Interviewer: The target is an amino acid adenylation domain-containing protein from Paenibacillus, possibly just one domain of it: DGSIEYLGRIDHQVKIRGYRIELGEVEAQLLTVDGIQKAVVTAWENEDGHKDLCAYIVASESMSLPELRNALQPKLPDYMIPTYVVQLDRFP

The starting nanobody, numbered sequentially rather than by an antibody scheme, is: QVQLQESGGGLVQSGGSLRLSCAASRNVSSYLEMGWYRQAPGNQRELVASIASDGSTNYVDSVKGRFTISRDIAENTVYLQMNSLNPEDTAVYYCKGLLPEGLQPHEYWGKGTQVTVSS

Here is the predicted structure of the unmutated complex.
């Protein structure tokens, strides 16, 4: 099916600073990191209109942002690495 | 209720120093990011300095080497130490905090504190 534009944006594609980003791809790479059980990535827009990626994860252990960024850097281009990471006990 | 309250502004001569404080009603370590912004009359509000949840900091070029953002978890306060002030630093300085609220972050702003640098 080559009609994504016809169906609208059914997937989680966003545009951030000129890059078209598949949120599902970021989520998929997060799930390859040991200890991460669930991942949701959103594009959050601040009051100035700038967008950043925010990742929400459920993980078996506490994870720091630097550890997560280090794990993602070989797997994703820099512009796809989340700016913010929130670790939850479970998704609401 | 999330509240941010700035203090420490005032009038200072060029070359002087001030330390701004932002007292937070929520644990400062729970913010995704906290920061200082400033707005001079007729201008848009601009970032001055920010501190992320992991403690990493970011500064606008015009204040690098002169300003230092820090936080004190015990006092639940974020500081902006401003040294070598010049008249171009004159502005209202606002504290901003970004909290994770469910799956949608939300920005909170203080009411601002005036900094005036005389030549």
């Amino acid at each position: 099916d080559g009609s994504i534009e016809y169906l609208g944006r059914i997937d989680h594609q966003v545009k951030i600073r000129g890059y078209r980003i598949e949120l599902g791809e970021v989520e998929a790479q997060l799930l390859t990191v040991d200890g991460i059980q669930k991942a949701v990535v959103t594009a959050w827009e601040n009051e100035d209109g700038h967008k950043d990626l925010c990742a929400y994860i459920v993980a078996s252990e506490s994870m720091s942002l630097p550890e997560l960024r280090n794990a993602l850097q070989p797997k994703l281009p820099d512009y796809m690495i989340p700016t913010y990471v929130v670790q939850l006990d479970r998704f609401p | 209720q999330v509240q941010l309250q700035e203090s420490g502004g005032g009038l200072v001569q060029s070359g002087g120093s001030l330390r701004l404080s932002c007292a937070a009603s929520r644990n400062v370590s729970s913010y995704l990011e906290m920061g200082w912004y400033r707005q001079a009359p007729g201008n848009q509000r601009e970032l001055v300095a920010s501190i992320a949840s992991d403690g990493s900091t970011n500064y606008v070029d015009s204040v690098k080497g002169r300003f230092t953002i820090s936080r004190d978890i015990a006092e639940n306060t974020v500081y902006l130490q401003m040294n070598s002030l010049n008249p171009e630093d004159t502005a209202v300085y606002y504290c901003k905090g970004l909290l994770p609220e469910g799956l949608q972050p939300h920005e909170y702003w203080g009411k601002g504190t005036q900094v005036t640098v005389s030549s």

Designer: All structures and outcomes here are computed predictions; no binding has been measured.

Interviewer: The first trial makes two swaps in the binder's CDR3, L103W and E107Y. L103 touches target Y56, and E107 lies against target W44, N46 and E47. What happens?

Designer: The pair is computed to be neutral, so the parent sequence stays. W103 reaches target V40, F91 and P92, and its backbone hydrogen bond moves from Y56 to T42. Y107 keeps its three neighbors, but the hydrogen bond to the E47 backbone goes, as does binder P105's to W44. Gains and losses may cancel.

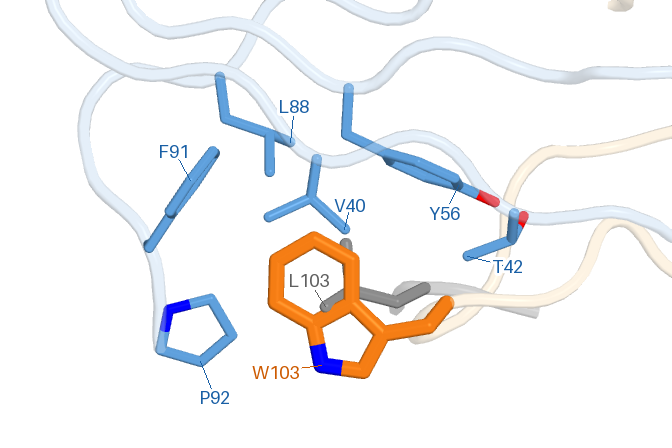
L103W near target V40, Y56, F91 and P92, with the old side chain gray, the new one orange and target residues blue. These views use one predicted model apiece and draw its polar contacts as dashes; a bond that most other predictions lack is treated as absent in the text.

Interviewer: And L103F alone, at that same Y56 contact?

Designer: Essentially no change is computed, and it isn't kept. F103 holds Y56, adds a backbone hydrogen bond to target T42 and touches F91 and P92. Leucine apparently covers enough already.

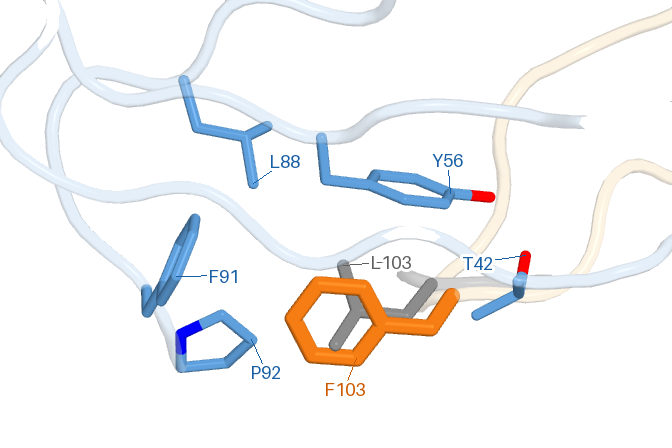
L103F near target T42, Y56, F91 and P92.

Interviewer: What about E33D with L98V? E33 in CDR1 hydrogen-bonds to target Y84, and L98 in CDR3 rests against W44 and Y84.

Designer: That is computed to be strongly unfavorable, with no reliable binding pose. Both side chains get shorter and may fall short of the rings, but I can't separate their effects.

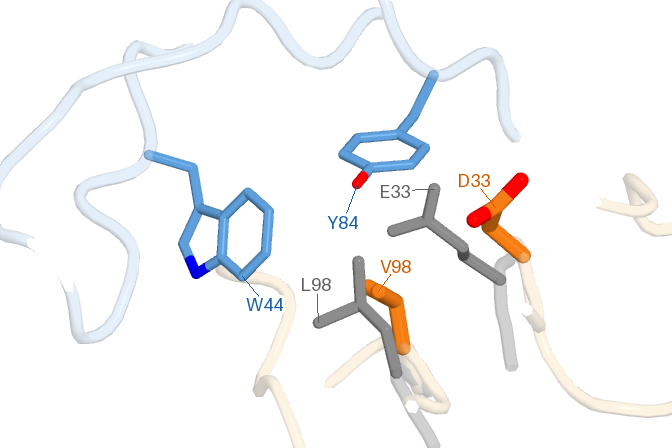
L98V and E33D beside target W44 and Y84.

Interviewer: Next come L32R, L98I and L103F. L32 in CDR1 touches target Y84 and V86, while the other two cover W44, Y84 and Y56.

Designer: Together they are computed to be very unfavorable, and the binder's placement becomes uncertain. L103F is tolerated alone, so suspicion falls on the charge at 32, the altered branching at 98, or both.

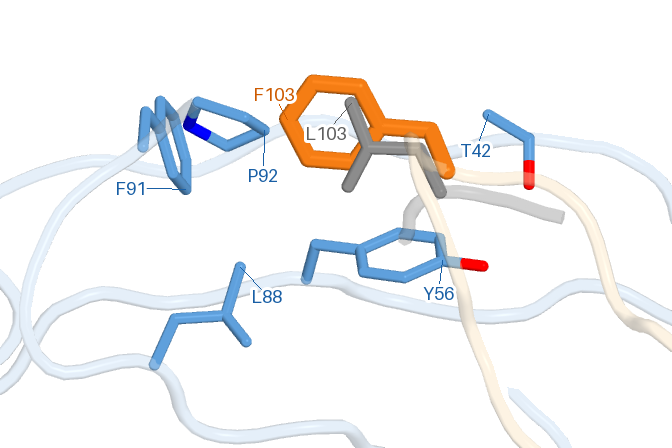
L103F with target T42, Y56, L88, F91 and P92.

Interviewer: How does L103V fare against target Y56?

Designer: It is computed to be unfavorable, leaving no dependable pose. Since leucine and phenylalanine both serve, valine probably lacks reach.

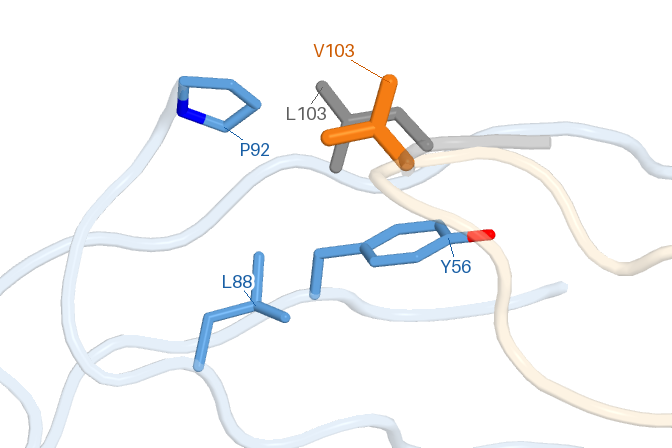
L103V near target Y56, L88 and P92.

Interviewer: And L98F, next to target W44 and Y84?

Designer: The computed effect is unfavorable, and no clear docking emerges. Aromatic neighbors don't guarantee room for another ring, and phenylalanine may be too bulky here.

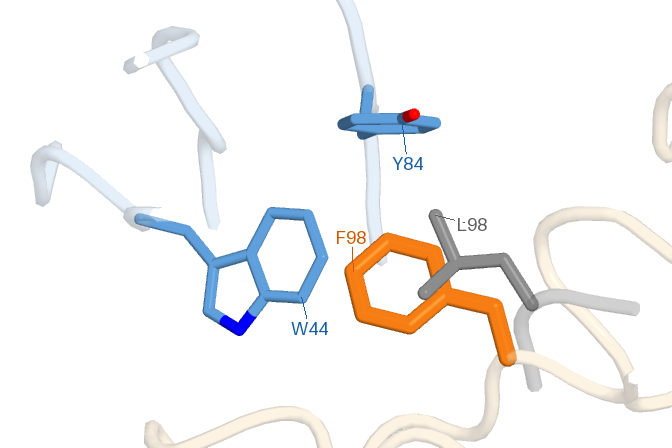
L98F beside target W44 and Y84.

Interviewer: Now L32I with P100V. L32 touches target Y84 and V86, and P100 in CDR3 also meets V86.

Designer: This pair is computed to be favorable and becomes the parent sequence. I32 keeps the same partners, while V100 shifts onto target Y56, and binder Q104 loses its backbone hydrogen bond to that tyrosine. Removing proline's constraint may let the loop settle better, though this trial doesn't isolate it.

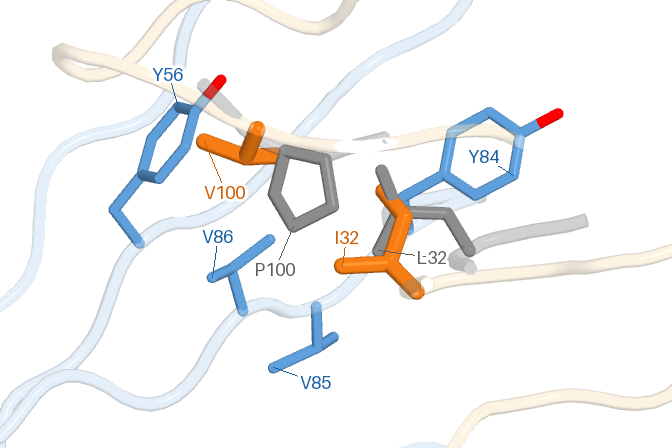
L32I and P100V with target Y56, Y84 and V86.

Interviewer: From there, what about E33D, L103S and P105D? The old residues contact and hydrogen-bond with target Y84, Y56 and W44, respectively.

Designer: They are computed to be highly unfavorable, without a trustworthy pose. Serine and aspartate probably cover aromatic surfaces poorly, and the shorter acid at 33 may contribute.

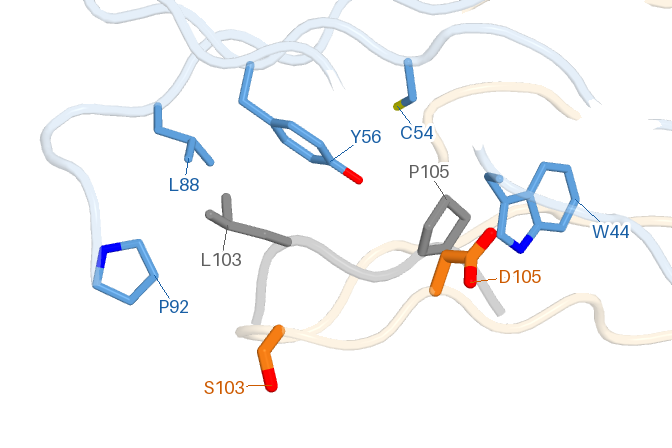
P105D and L103S laid onto the earlier design's pose, near target W44, C54, Y56 and P92.

Interviewer: Then I32V, L103R and E107D? I32 sits at target Y84 and V86, L103 at Y56 and now P92, and E107 along W44, N46 and E47.

Designer: The result is computed to be sharply unfavorable, and no contacts can be read reliably. Two side chains shrink and a charge enters a hydrophobic patch; any of these could be responsible.

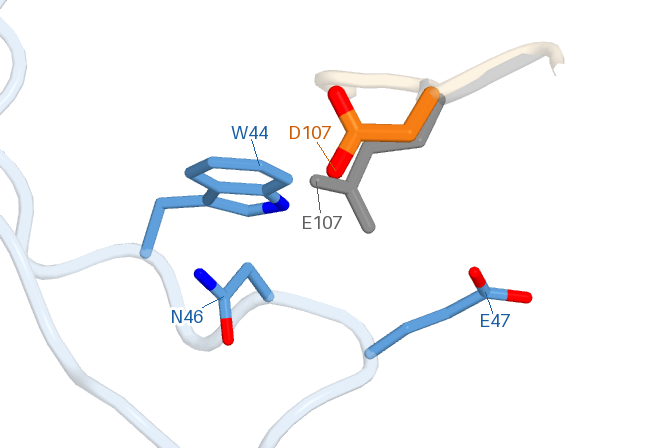
E107D laid onto the earlier design's pose, beside target W44, N46 and E47.

Interviewer: A52R changes a CDR2 residue with no consistent target contact. What follows?

Designer: The swap is computed to be favorable and joins the parent sequence. R52 hydrogen-bonds to the backbone of target T83, so its length seems to bridge a gap that alanine cannot.

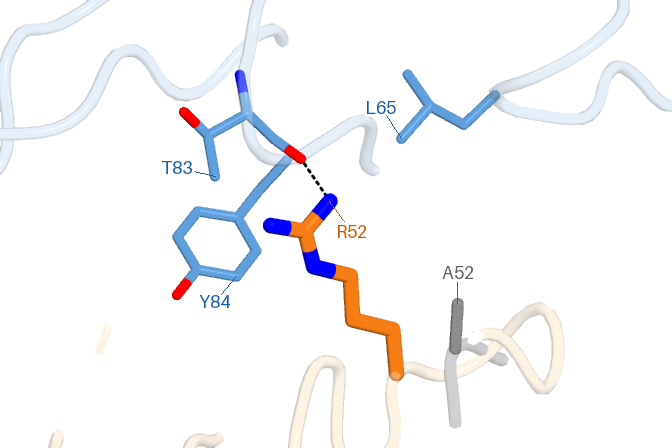
A52R near target L65, T83 and Y84.

Interviewer: What if V100P restores proline where valine touches target Y56?

Designer: That is computed to be strongly unfavorable, so valine stays. Proline returns to target V86, and binder L103 loses its backbone hydrogen bond to Y56, although P105 gains contact with target C54. This isolates the value of V100, which may help hold CDR3 against Y56.

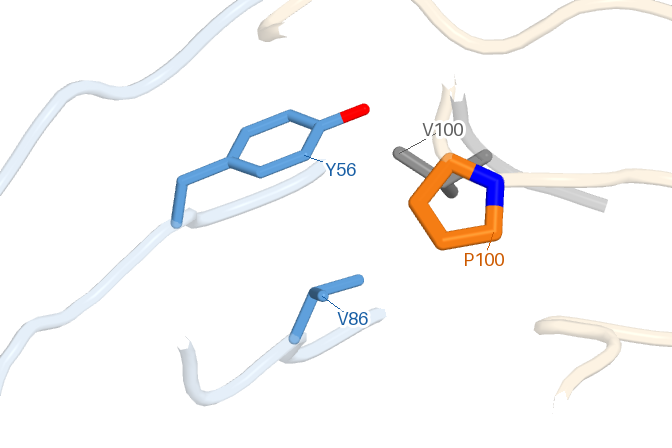
V100P with target Y56 and V86.

Interviewer: How about E33F and P105V, whose present residues hydrogen-bond to target Y84 and W44?

Designer: A large unfavorable effect is computed, with no convincing pose. Phenylalanine cannot make glutamate's hydrogen bond, and valine may reshape the loop, but either swap could dominate.

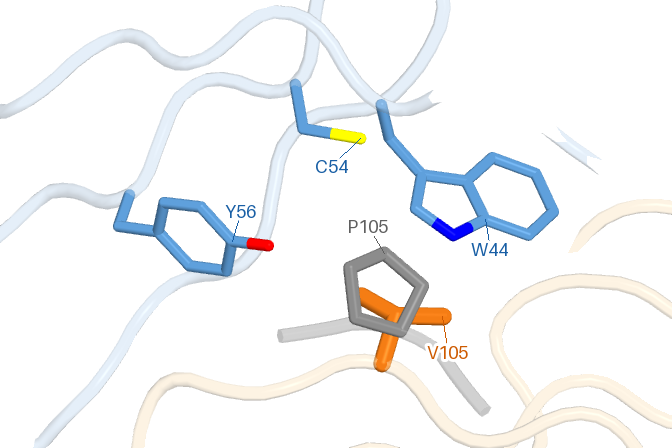
P105V laid onto the earlier design's pose, near target W44, C54 and Y56.

Interviewer: And I32F with L103V? I32 currently leans on target Y84, and L103 on Y56 and P92.

Designer: They are computed to be very unfavorable, leaving the placement unresolved. L103V is already costly alone in the starting design, so the part played by F32 is unclear.

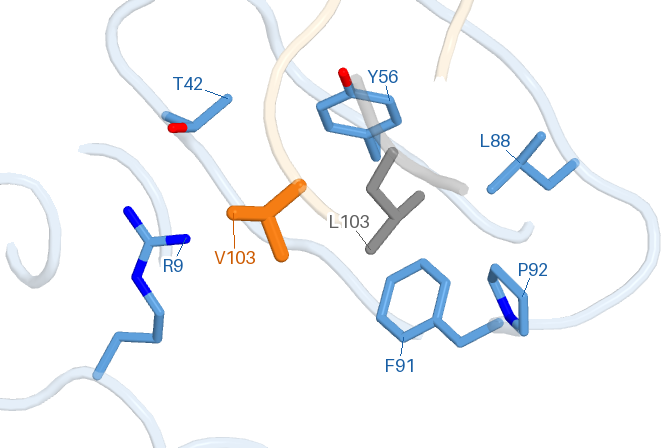
L103V among target T42, Y56, L88, F91 and P92.

Interviewer: What does E107D do alone? E107 spans target W44, N46 and E47, bonding to the E47 backbone despite their like charges.

Designer: Even this conservative swap is computed to be strongly unfavorable. D107 retains only W44. The charge is unchanged, which suggests that length matters.

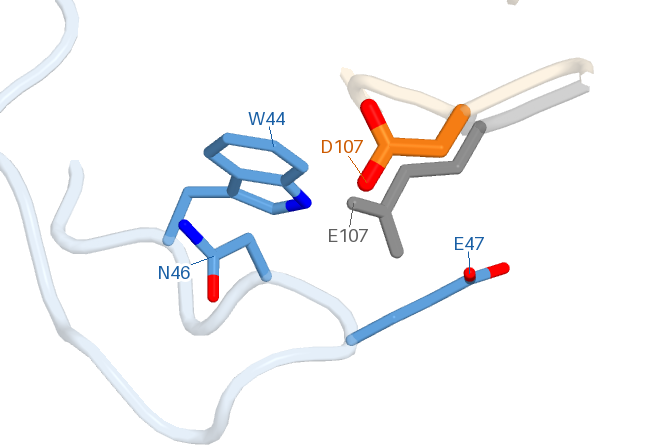
E107D beside target W44, N46 and E47.

Interviewer: What about L98F with G102S? L98 lies against target W44 and Y84, and G102 in CDR3 just grazes target P92.

Designer: The pair is computed to be very unfavorable, with no reliable pose. L98F is costly alone in the starting design, and losing glycine's flexibility may add to that.

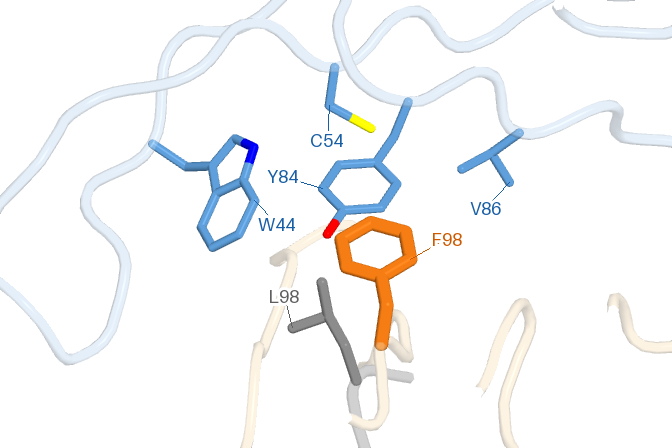
L98F near target W44, C54, Y84 and V86.

Interviewer: Next are S53Q, D54E and Q104K. In CDR2, S53 has no stable contact and D54 grazes target L65 and P66. In CDR3, Q104 brushes W44 and Y56.

Designer: The trio is computed to be favorable, and all three enter the parent sequence. E54 rests against target P66, Q53 still lacks a steady partner, and K104 only skims Y56. Binder P105 also picks up target C54. The extra reach at 54 may help, but no swap can take sole credit.

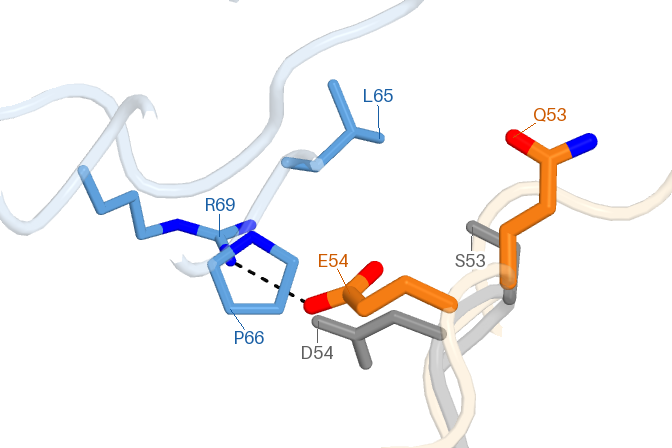
D54E and S53Q near target L65, P66 and R69.

Interviewer: And E107L, at the contact with target W44, N46 and E47?

Designer: It is computed to be highly unfavorable and isn't kept. L107 still touches W44 and E47, and binder W109 gains packing against E47, but the N46 contact and the backbone hydrogen bond vanish. Tyrosine also lacks that bond yet keeps N46, and is tolerated alongside L103W, so spanning all three residues may be what counts.

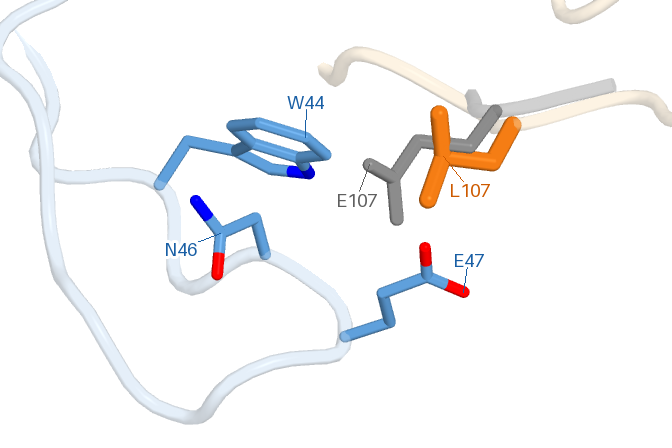
E107L beside target W44, N46 and E47.

Interviewer: Which design comes out best?

Designer: The one carrying L32I, A52R, S53Q, D54E, P100V and Q104K. It is computed to be far more favorable than the start, with moderate confidence in its interface: QVQLQESGGGLVQSGGSLRLSCAASRNVSSYIEMGWYRQAPGNQRELVASIRQEGSTNYVDSVKGRFTISRDIAENTVYLQMNSLNPEDTAVYYCKGLLVEGLKPHEYWGKGTQVTVSS

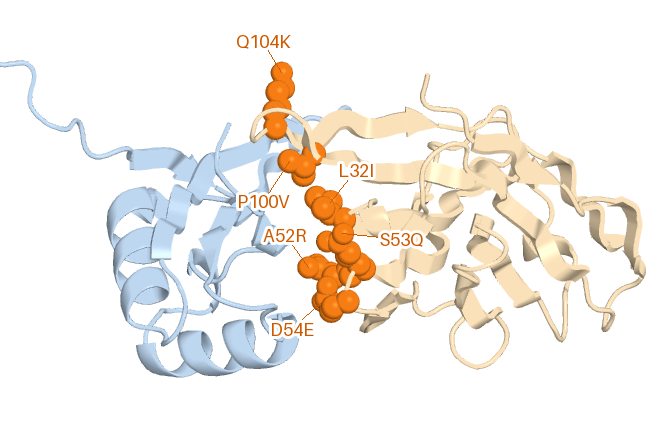
The final complex, with the target pale blue, the binder pale orange and changed side chains as orange spheres.

Interviewer: What does this target want from a binder?

Designer: The predictions favor close coverage of target W44, Y56 and Y84. On the binder, that means leucine or isoleucine at 32, leucine at 98, valine at 100, leucine or an aromatic at 103, and probably proline at 105. Around this core they favor long polar side chains: E33 to target Y84, R52 to the T83 backbone, and E107 across W44, N46 and E47, with framework W109 also bonding to E47. They disfavor phenylalanine at 98, proline at 100, valine at 103, and aspartate or leucine at 107. Shortening E33 or putting polar residues into the core also looks costly, though only combined swaps support that.